Student: The target is UPF0102 protein C4546_03240, from the Parcubacteria group: MFGRPISFCLGFSEINVGKTQIQGQRGEKLAAEYLQKQGLKIIAKNVRTPFGELDLVCKKGANWIFVEVKARNSKTFGNPEDALLGNKLGRLKQSIDWFVSTRNLSQAYQLDALLIENPEKAPKFLWLKNIS

The starting antibody Fv is: VH: QVQLQQSDAELVKPGASVKISCKASGYTFTRYAIHWVKQKPEQGLEWIGYIYFYNGITKYNEKFKGKATLTADKSSSTAYMQLNSLTSEDSAVYFCKMSGRDYWGQGTTLTVSS VL: DIVMTQSQKFMSTSLGNRVSVTCKASQNLPEFAAWFQQKPGQSPKTLIYSADTRASGVPDRFTGSGSGTDFTLTINNVQSEDLAEYFCQQTNGDVETFGGGTKLEIK

Predicted complex (target, then binder):
Amino acid sequence: MFGRPISFCLGFSEINVGKTQIQGQRGEKLAAEYLQKQGLKIIAKNVRTPFGELDLVCKKGANWIFVEVKARNSKTFGNPEDALLGNKLGRLKQSIDWFVSTRNLSQAYQLDALLIENPEKAPKFLWLKNIS
Amino acid sequence: QVQLQQSDAELVKPGASVKISCKASGYTFTRYAIHWVKQKPEQGLEWIGYIYFYNGITKYNEKFKGKATLTADKSSSTAYMQLNSLTSEDSAVYFCKMSGRDYWGQGTTLTVSS
Amino acid sequence: DIVMTQSQKFMSTSLGNRVSVTCKASQNLPEFAAWFQQKPGQSPKTLIYSADTRASGVPDRFTGSGSGTDFTLTINNVQSEDLAEYFCQQTNGDVETFGGGTKLEIK
Repeated sequence: MFGRPISFCLGFSEINVGKTQIQGQRGEKLAAEYLQKQGLKIIAKNVRTPFGELDLVCKKGANWIFVEVKARNSKTFGNPEDALLGNKLGRLKQSIDWFVSTRNLSQAYQLDALLIENPEKAPKFLWLKNIS
Repeated sequence: QVQLQQSDAELVKPGASVKISCKASGYTFTRYAIHWVKQKPEQGLEWIGYIYFYNGITKYNEKFKGKATLTADKSSSTAYMQLNSLTSEDSAVYFCKMSGRDYWGQGTTLTVSS
Repeated sequence: DIVMTQSQKFMSTSLGNRVSVTCKASQNLPEFAAWFQQKPGQSPKTLIYSADTRASGVPDRFTGSGSGTDFTLTINNVQSEDLAEYFCQQTNGDVETFGGGTKLEIK
């Protein structure tokens, strides 16, 4: 998707007329910049797998960190569980398991979520660690 | 502890086919890849491909497309590699390995002799 | 396809010395490199994965380093049991390529 053999991830809902897609693209750019400032190395972006897409593949030291990015143009984040993606968590774990096993990576990894409110002005970040 | 147990050495004639097995024991998780590697004397290691155990997705080194066929049986935790149209160039030790888990099978020696 | 080049086929050293085995990739690798040890008559053994992460049970005298196109396996305080061939590997995407190997001899 992004970086090495990744392609740009298109937005998911055309019914939401570009806003959701634009927020997704801007949110992922903001997420990468935010995480780099926090000391993470961005290894790959929007990686396609047979089970879905991985938004950001990161490394901090020897630790592999997979970050799912969620952006919205609403007020503050309320309940962090609303950001846990519901049924998508299972597909994320399947995608990660495929990624690490086909690339000879450590099976020890961390799955995080990064929530971004108001990505187009004064963005606020909530980084949820170990959501799986 | 996880072990990858491969089938016994094979002595076969040119033109034959062979099916090498790799059984994972001590491990019940199915979301992993089994990779196959060829080693001829003095030639180092050569990657053949992988099979993703969970759903049977395969990837092949272009050099081995048509030569090797990878399959898996989840119920027996066994991966298979079939080698077709054997020639003396196929004589080698073949290893399976479980990527990301630092486990290698013991190797299966294939001798293709006229 | 990515070519992994180990320019030295053979290296010779003495017990207690420090030795470095090098591997060069034909294009940038964002830390998808591994190192394997193979002793005569044995299966390969993973030493380092993800360029710098030591596999379980590997002595800390083995270290991996590098990024981009240049990767190094360093063996400190070489022991007699380190007599082996050492291979690098890359996994760009889901395709693997091995280096040609470096045989370490101990005088």

Tutor: Every structure and binding effect here is predicted; none is measured.

Student: Numbering each chain sequentially, with H: for heavy, L: for light and target residues unprefixed, how does H:Y52V+L:G93D+L:D94E rank against the start?

Tutor: Far below it, with no reliable pose predicted. H:Y52 in CDR-H2 originally packs against F51 and W98 and hydrogen-bonds to W98's backbone, while L:G93's backbone bonds to R103 and L:D94 only grazes the target. Valine lacks the ring and hydroxyl, but the blame cannot be divided.

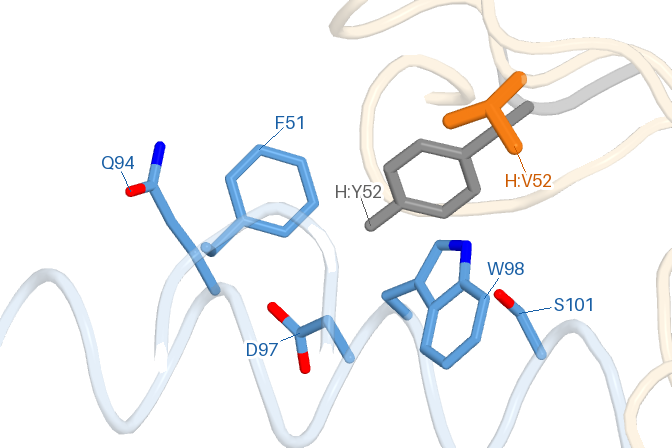
H:Y52V overlaid on the earlier pose near F51 and W98, with the old side chain gray, the new orange and the target blue. Here and below, any dashes link polar atoms that lie close in one sampled model; the description keeps to bonds found in a majority of the models.

Student: Does H:G100H+H:R101N hurt binding?

Tutor: No, predicted binding is essentially unchanged. In CDR-H3, histidine adds packing on S101 and Q107, and asparagine trades packing on Q107 for a hydrogen bond. L:G93's bond to R103 disappears, perhaps offsetting this.

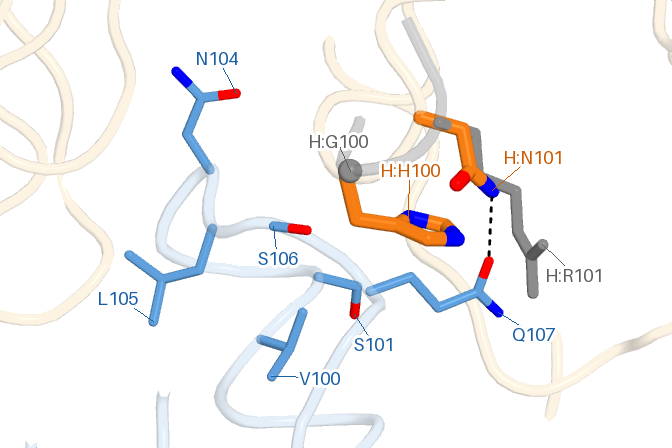
H:G100H+H:R101N beside S101 and Q107.

Student: Would H:Y54T+H:I57L+H:S99D outcompete the working design?

Tutor: No, it is predicted to lose. Threonine gives up H:Y54's packing on F51 and bond to Q94, while leucine still meets P50. Aspartate shifts position 99's packing from N104 to S101, and L:Q89 loses its bond to N104.

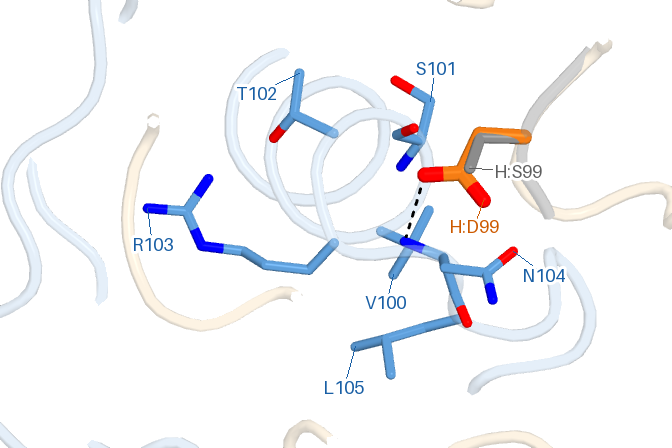
H:S99D near S101 and N104.

Student: What happens with H:I57L+L:T91S?

Tutor: Predicted binding improves, making this the working design. Leucine keeps the P50 contact, and serine in CDR-L3 still packs on R103 and bonds to its backbone. Elsewhere, H:Y50 gains a bond to W98, and L:E31 packs on I43 and W64. These conservative substitutions may let their surroundings settle better.

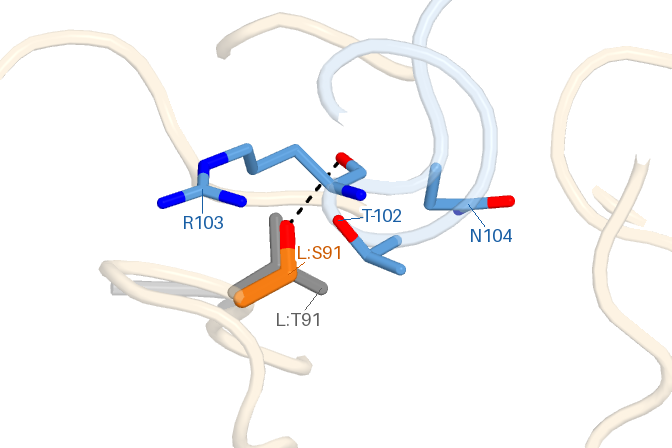
L:T91S beside R103 and N104.

Student: If we swap in H:Y54D+L:S91R, does the binder hold on differently?

Tutor: Yes, it is predicted to hold far worse, with no dependable pose. Aspartate removes the ring lying against F51 and Q94, and arginine puts bulk and positive charge beside R103, where serine fits. Either could be responsible.

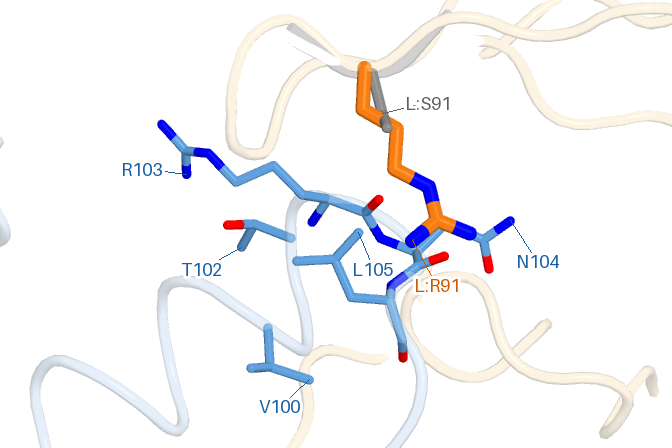
L:S91R overlaid on the earlier pose near R103 and N104.

Student: Where does H:Y52N+H:S99R rank?

Tutor: Far below the working design, again without a trustworthy predicted pose. Asparagine cannot offer tyrosine's broad face to F51 and W98, and arginine may crowd serine's place against S101 and N104.

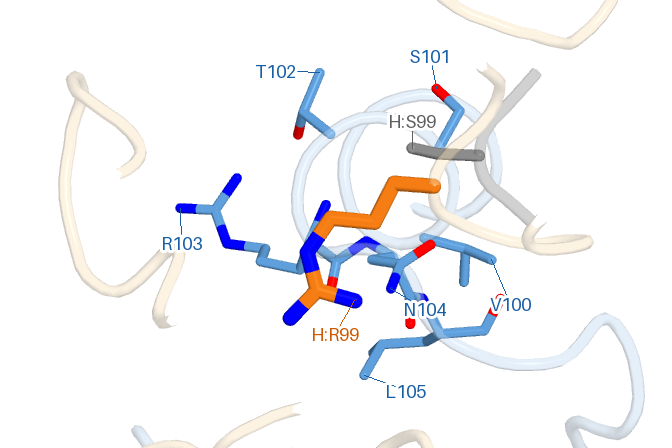
H:S99R overlaid on the earlier pose near S101 and N104.

Student: Does H:Y52F+H:Y54F hurt?

Tutor: Yes, it weakens predicted binding. H:F52 packs on W98 and S101 but loses F51 and the bond to W98's backbone. H:F54 keeps F51 but loses Q94. Only the hydroxyls are removed, so at least one apparently matters.

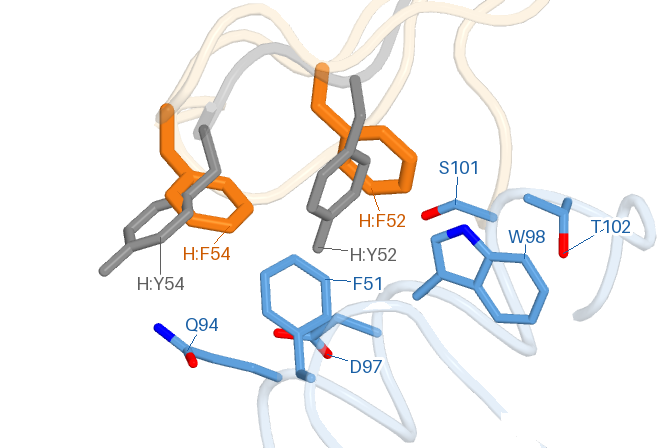
H:Y52F+H:Y54F near F51, Q94 and W98.

Student: Would H:G100T+H:R101Q outcompete the working design?

Tutor: Plausibly not; the predictions are evenly matched. Threonine packs on Q107, which glycine only brushes, while glutamine gives up arginine's Q107 contact and just skims S106. One contact seems to replace the other.

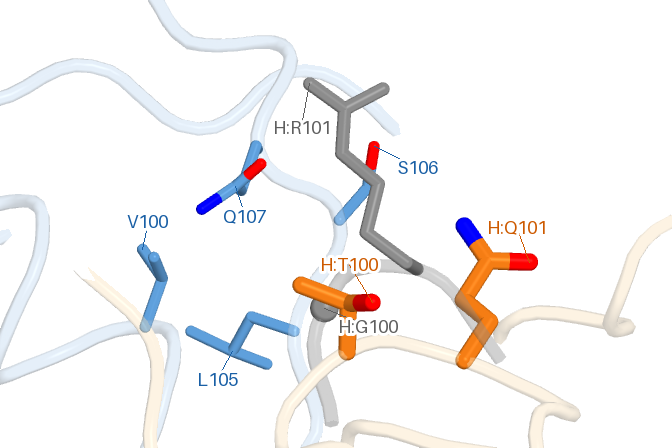
H:G100T+H:R101Q beside S106 and Q107.

Student: What happens if we go with H:S99N+L:A34F?

Tutor: Predicted binding improves, and both substitutions enter the working design. Where serine packs on S101 and N104, asparagine packs on R103 and N104 and bonds to R103's backbone. Phenylalanine in CDR-L1 reaches N104 and L105, whereas alanine hardly meets N104. L:S91 and L:N92 also gain bonds to this target loop, which may outweigh losses at K59, W98 and F99.

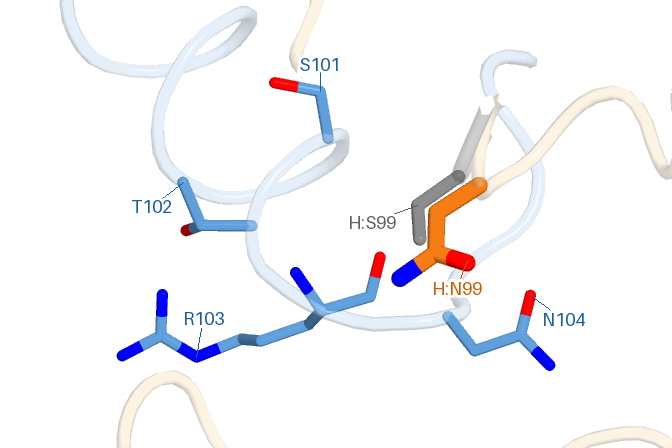
H:S99N beside R103 and N104.

Student: With H:F29R+L:Y49S+L:Q89S, does the binder hold on differently?

Tutor: Not really; the prediction is about the same. Position 29 stays peripheral, near D97. The serines give up framework residue L:Y49's packing on N104 and L105 and L:Q89's bond to N104. H:K97 bonds to N104 instead, possibly compensating.

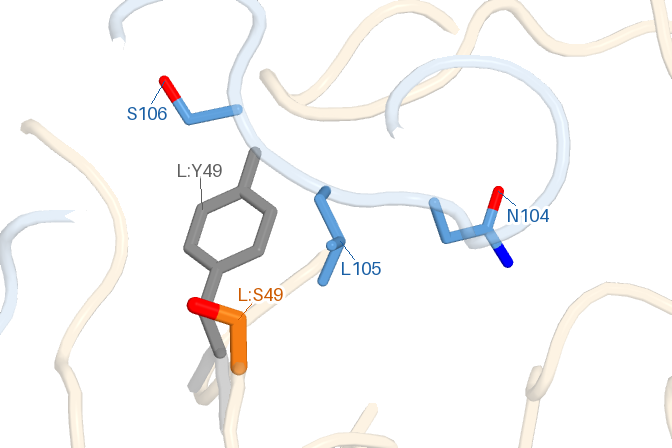
L:Y49S near N104, L105 and S106.

Student: How should L:Y49M+L:N92E be ranked?

Tutor: Below the working design in predicted binding. Methionine loses tyrosine's packing on N104 and L105, and glutamate loses position 92's backbone bond to R103. Since the previous variant tolerates losing L:Y49, I suspect the glutamate, though it is not isolated.

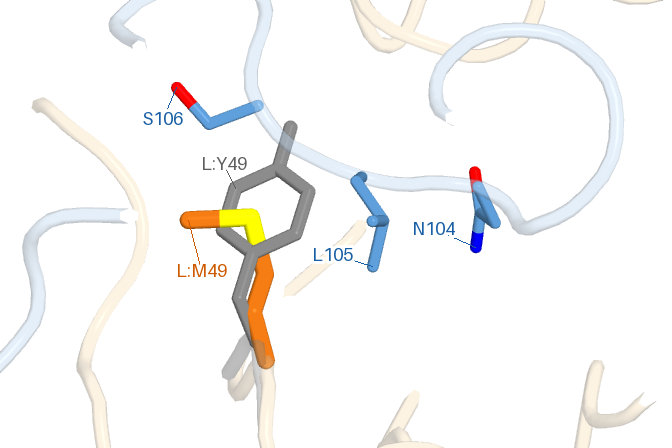
L:Y49M near N104 and L105.

Student: Does H:G100T+L:F34A+L:N92V hurt?

Tutor: No, it is predicted to help, and becomes the working design. Threonine exchanges glycine's backbone bonds to N104 and L105 for packing on V100 and S101 and a backbone bond to Q107. Alanine surrenders phenylalanine's packing, so that ring is dispensable here. Valine retains the backbone bond to R103, and CDR-H2 gains contacts with F51, D97 and W98. H:G100T earlier comes out level alongside H:R101Q, so its value may depend on context.

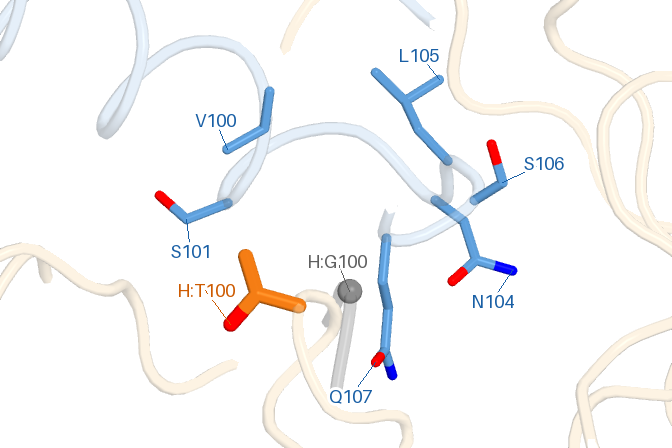
H:G100T beside V100, S101 and Q107.

Student: Would H:H35K+H:L57I+L:G93N outcompete it?

Tutor: No, it is expected to lose. Lysine in CDR-H1 keeps histidine's contacts with S101 and T102 and adds a bond to N104, while isoleucine still meets P50. But L:N93 loses glycine's bond to R103, and H:N99 loses its bonds to the S101 and R103 backbone, which may cost more than lysine adds.

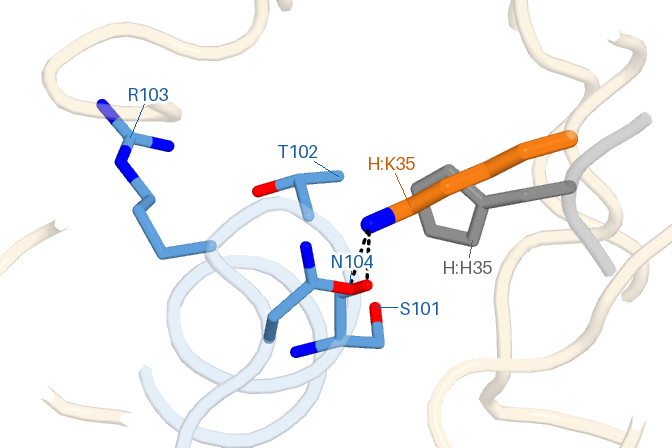
H:H35K near S101, T102 and N104.

Student: What happens with H:Y52F+L:P30Y?

Tutor: Predicted binding gets much weaker. Phenylalanine still packs on F51, D97 and W98, and adds S101, but cannot bond to W98's backbone. Neither residue at L:30 makes lasting target contact. The missing hydroxyl is a suspect again, though replacing proline could also reshape CDR-L1.

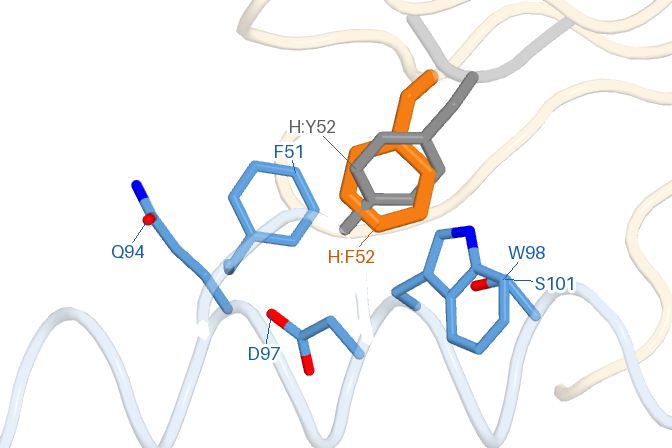
H:Y52F near F51, D97 and W98.

Student: If we swap in H:H35Y+H:T100L+L:F32L, does the hold change?

Tutor: Yes, it is predicted to loosen greatly. Tyrosine moves histidine's bond from S101's backbone to T102's, and H:L100 keeps V100 but loses S101 and Q107. L:F32 spans I43, W64, F99, R103 and L105, whereas leucine reaches only W64. That largely hydrophobic patch probably needs a broad ring, although the other substitutions may contribute.

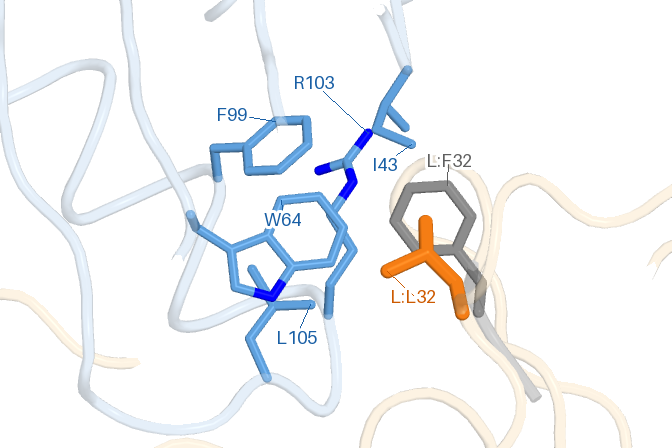
L:F32L near I43, W64, F99, R103 and L105.

Student: Which design is best overall?

Tutor: The one carrying H:I57L+H:S99N+H:G100T+L:T91S+L:N92V, confidently modelled and predicted to bind far better than the start: VH: QVQLQQSDAELVKPGASVKISCKASGYTFTRYAIHWVKQKPEQGLEWIGYIYFYNGLTKYNEKFKGKATLTADKSSSTAYMQLNSLTSEDSAVYFCKMNTRDYWGQGTTLTVSS VL: DIVMTQSQKFMSTSLGNRVSVTCKASQNLPEFAAWFQQKPGQSPKTLIYSADTRASGVPDRFTGSGSGTDFTLTINNVQSEDLAEYFCQQSVGDVETFGGGTKLEIK

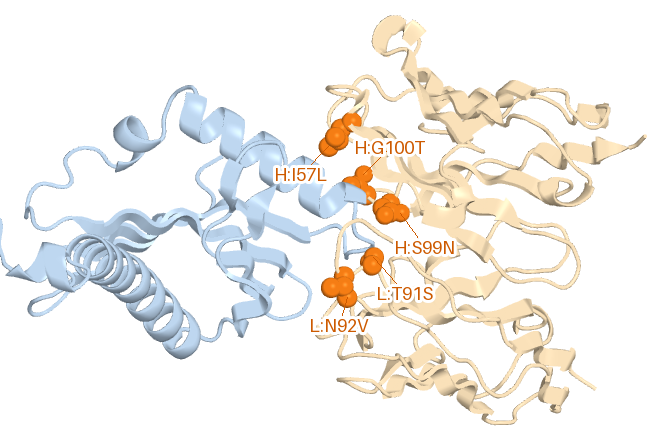
The final complex, with the target pale blue, the binder pale orange and side chains that differ from the start as orange spheres.

Student: So what does this target want from a binder?

Tutor: The predictions favor tyrosines at H:52 and H:54, covering F51 while bonding to W98's backbone and Q94, and phenylalanine at L:32 on the patch around W64. Around V100 through Q107, they favor compact polar residues: H:H35, H:N99, H:T100 and L:S91, with L:V92 and L:G93 offering their backbones to R103. At the edges, the best model has H:L57 on P50 and salt bridges from H:R31 to D97 and from L:E31 to K41 and K59. H:101 looks tolerant.

They argue against replacing those three aromatics, putting charge at H:99, L:91 or L:92, or adding a side chain at L:93. Each warning comes from combined substitutions, so it remains an inference.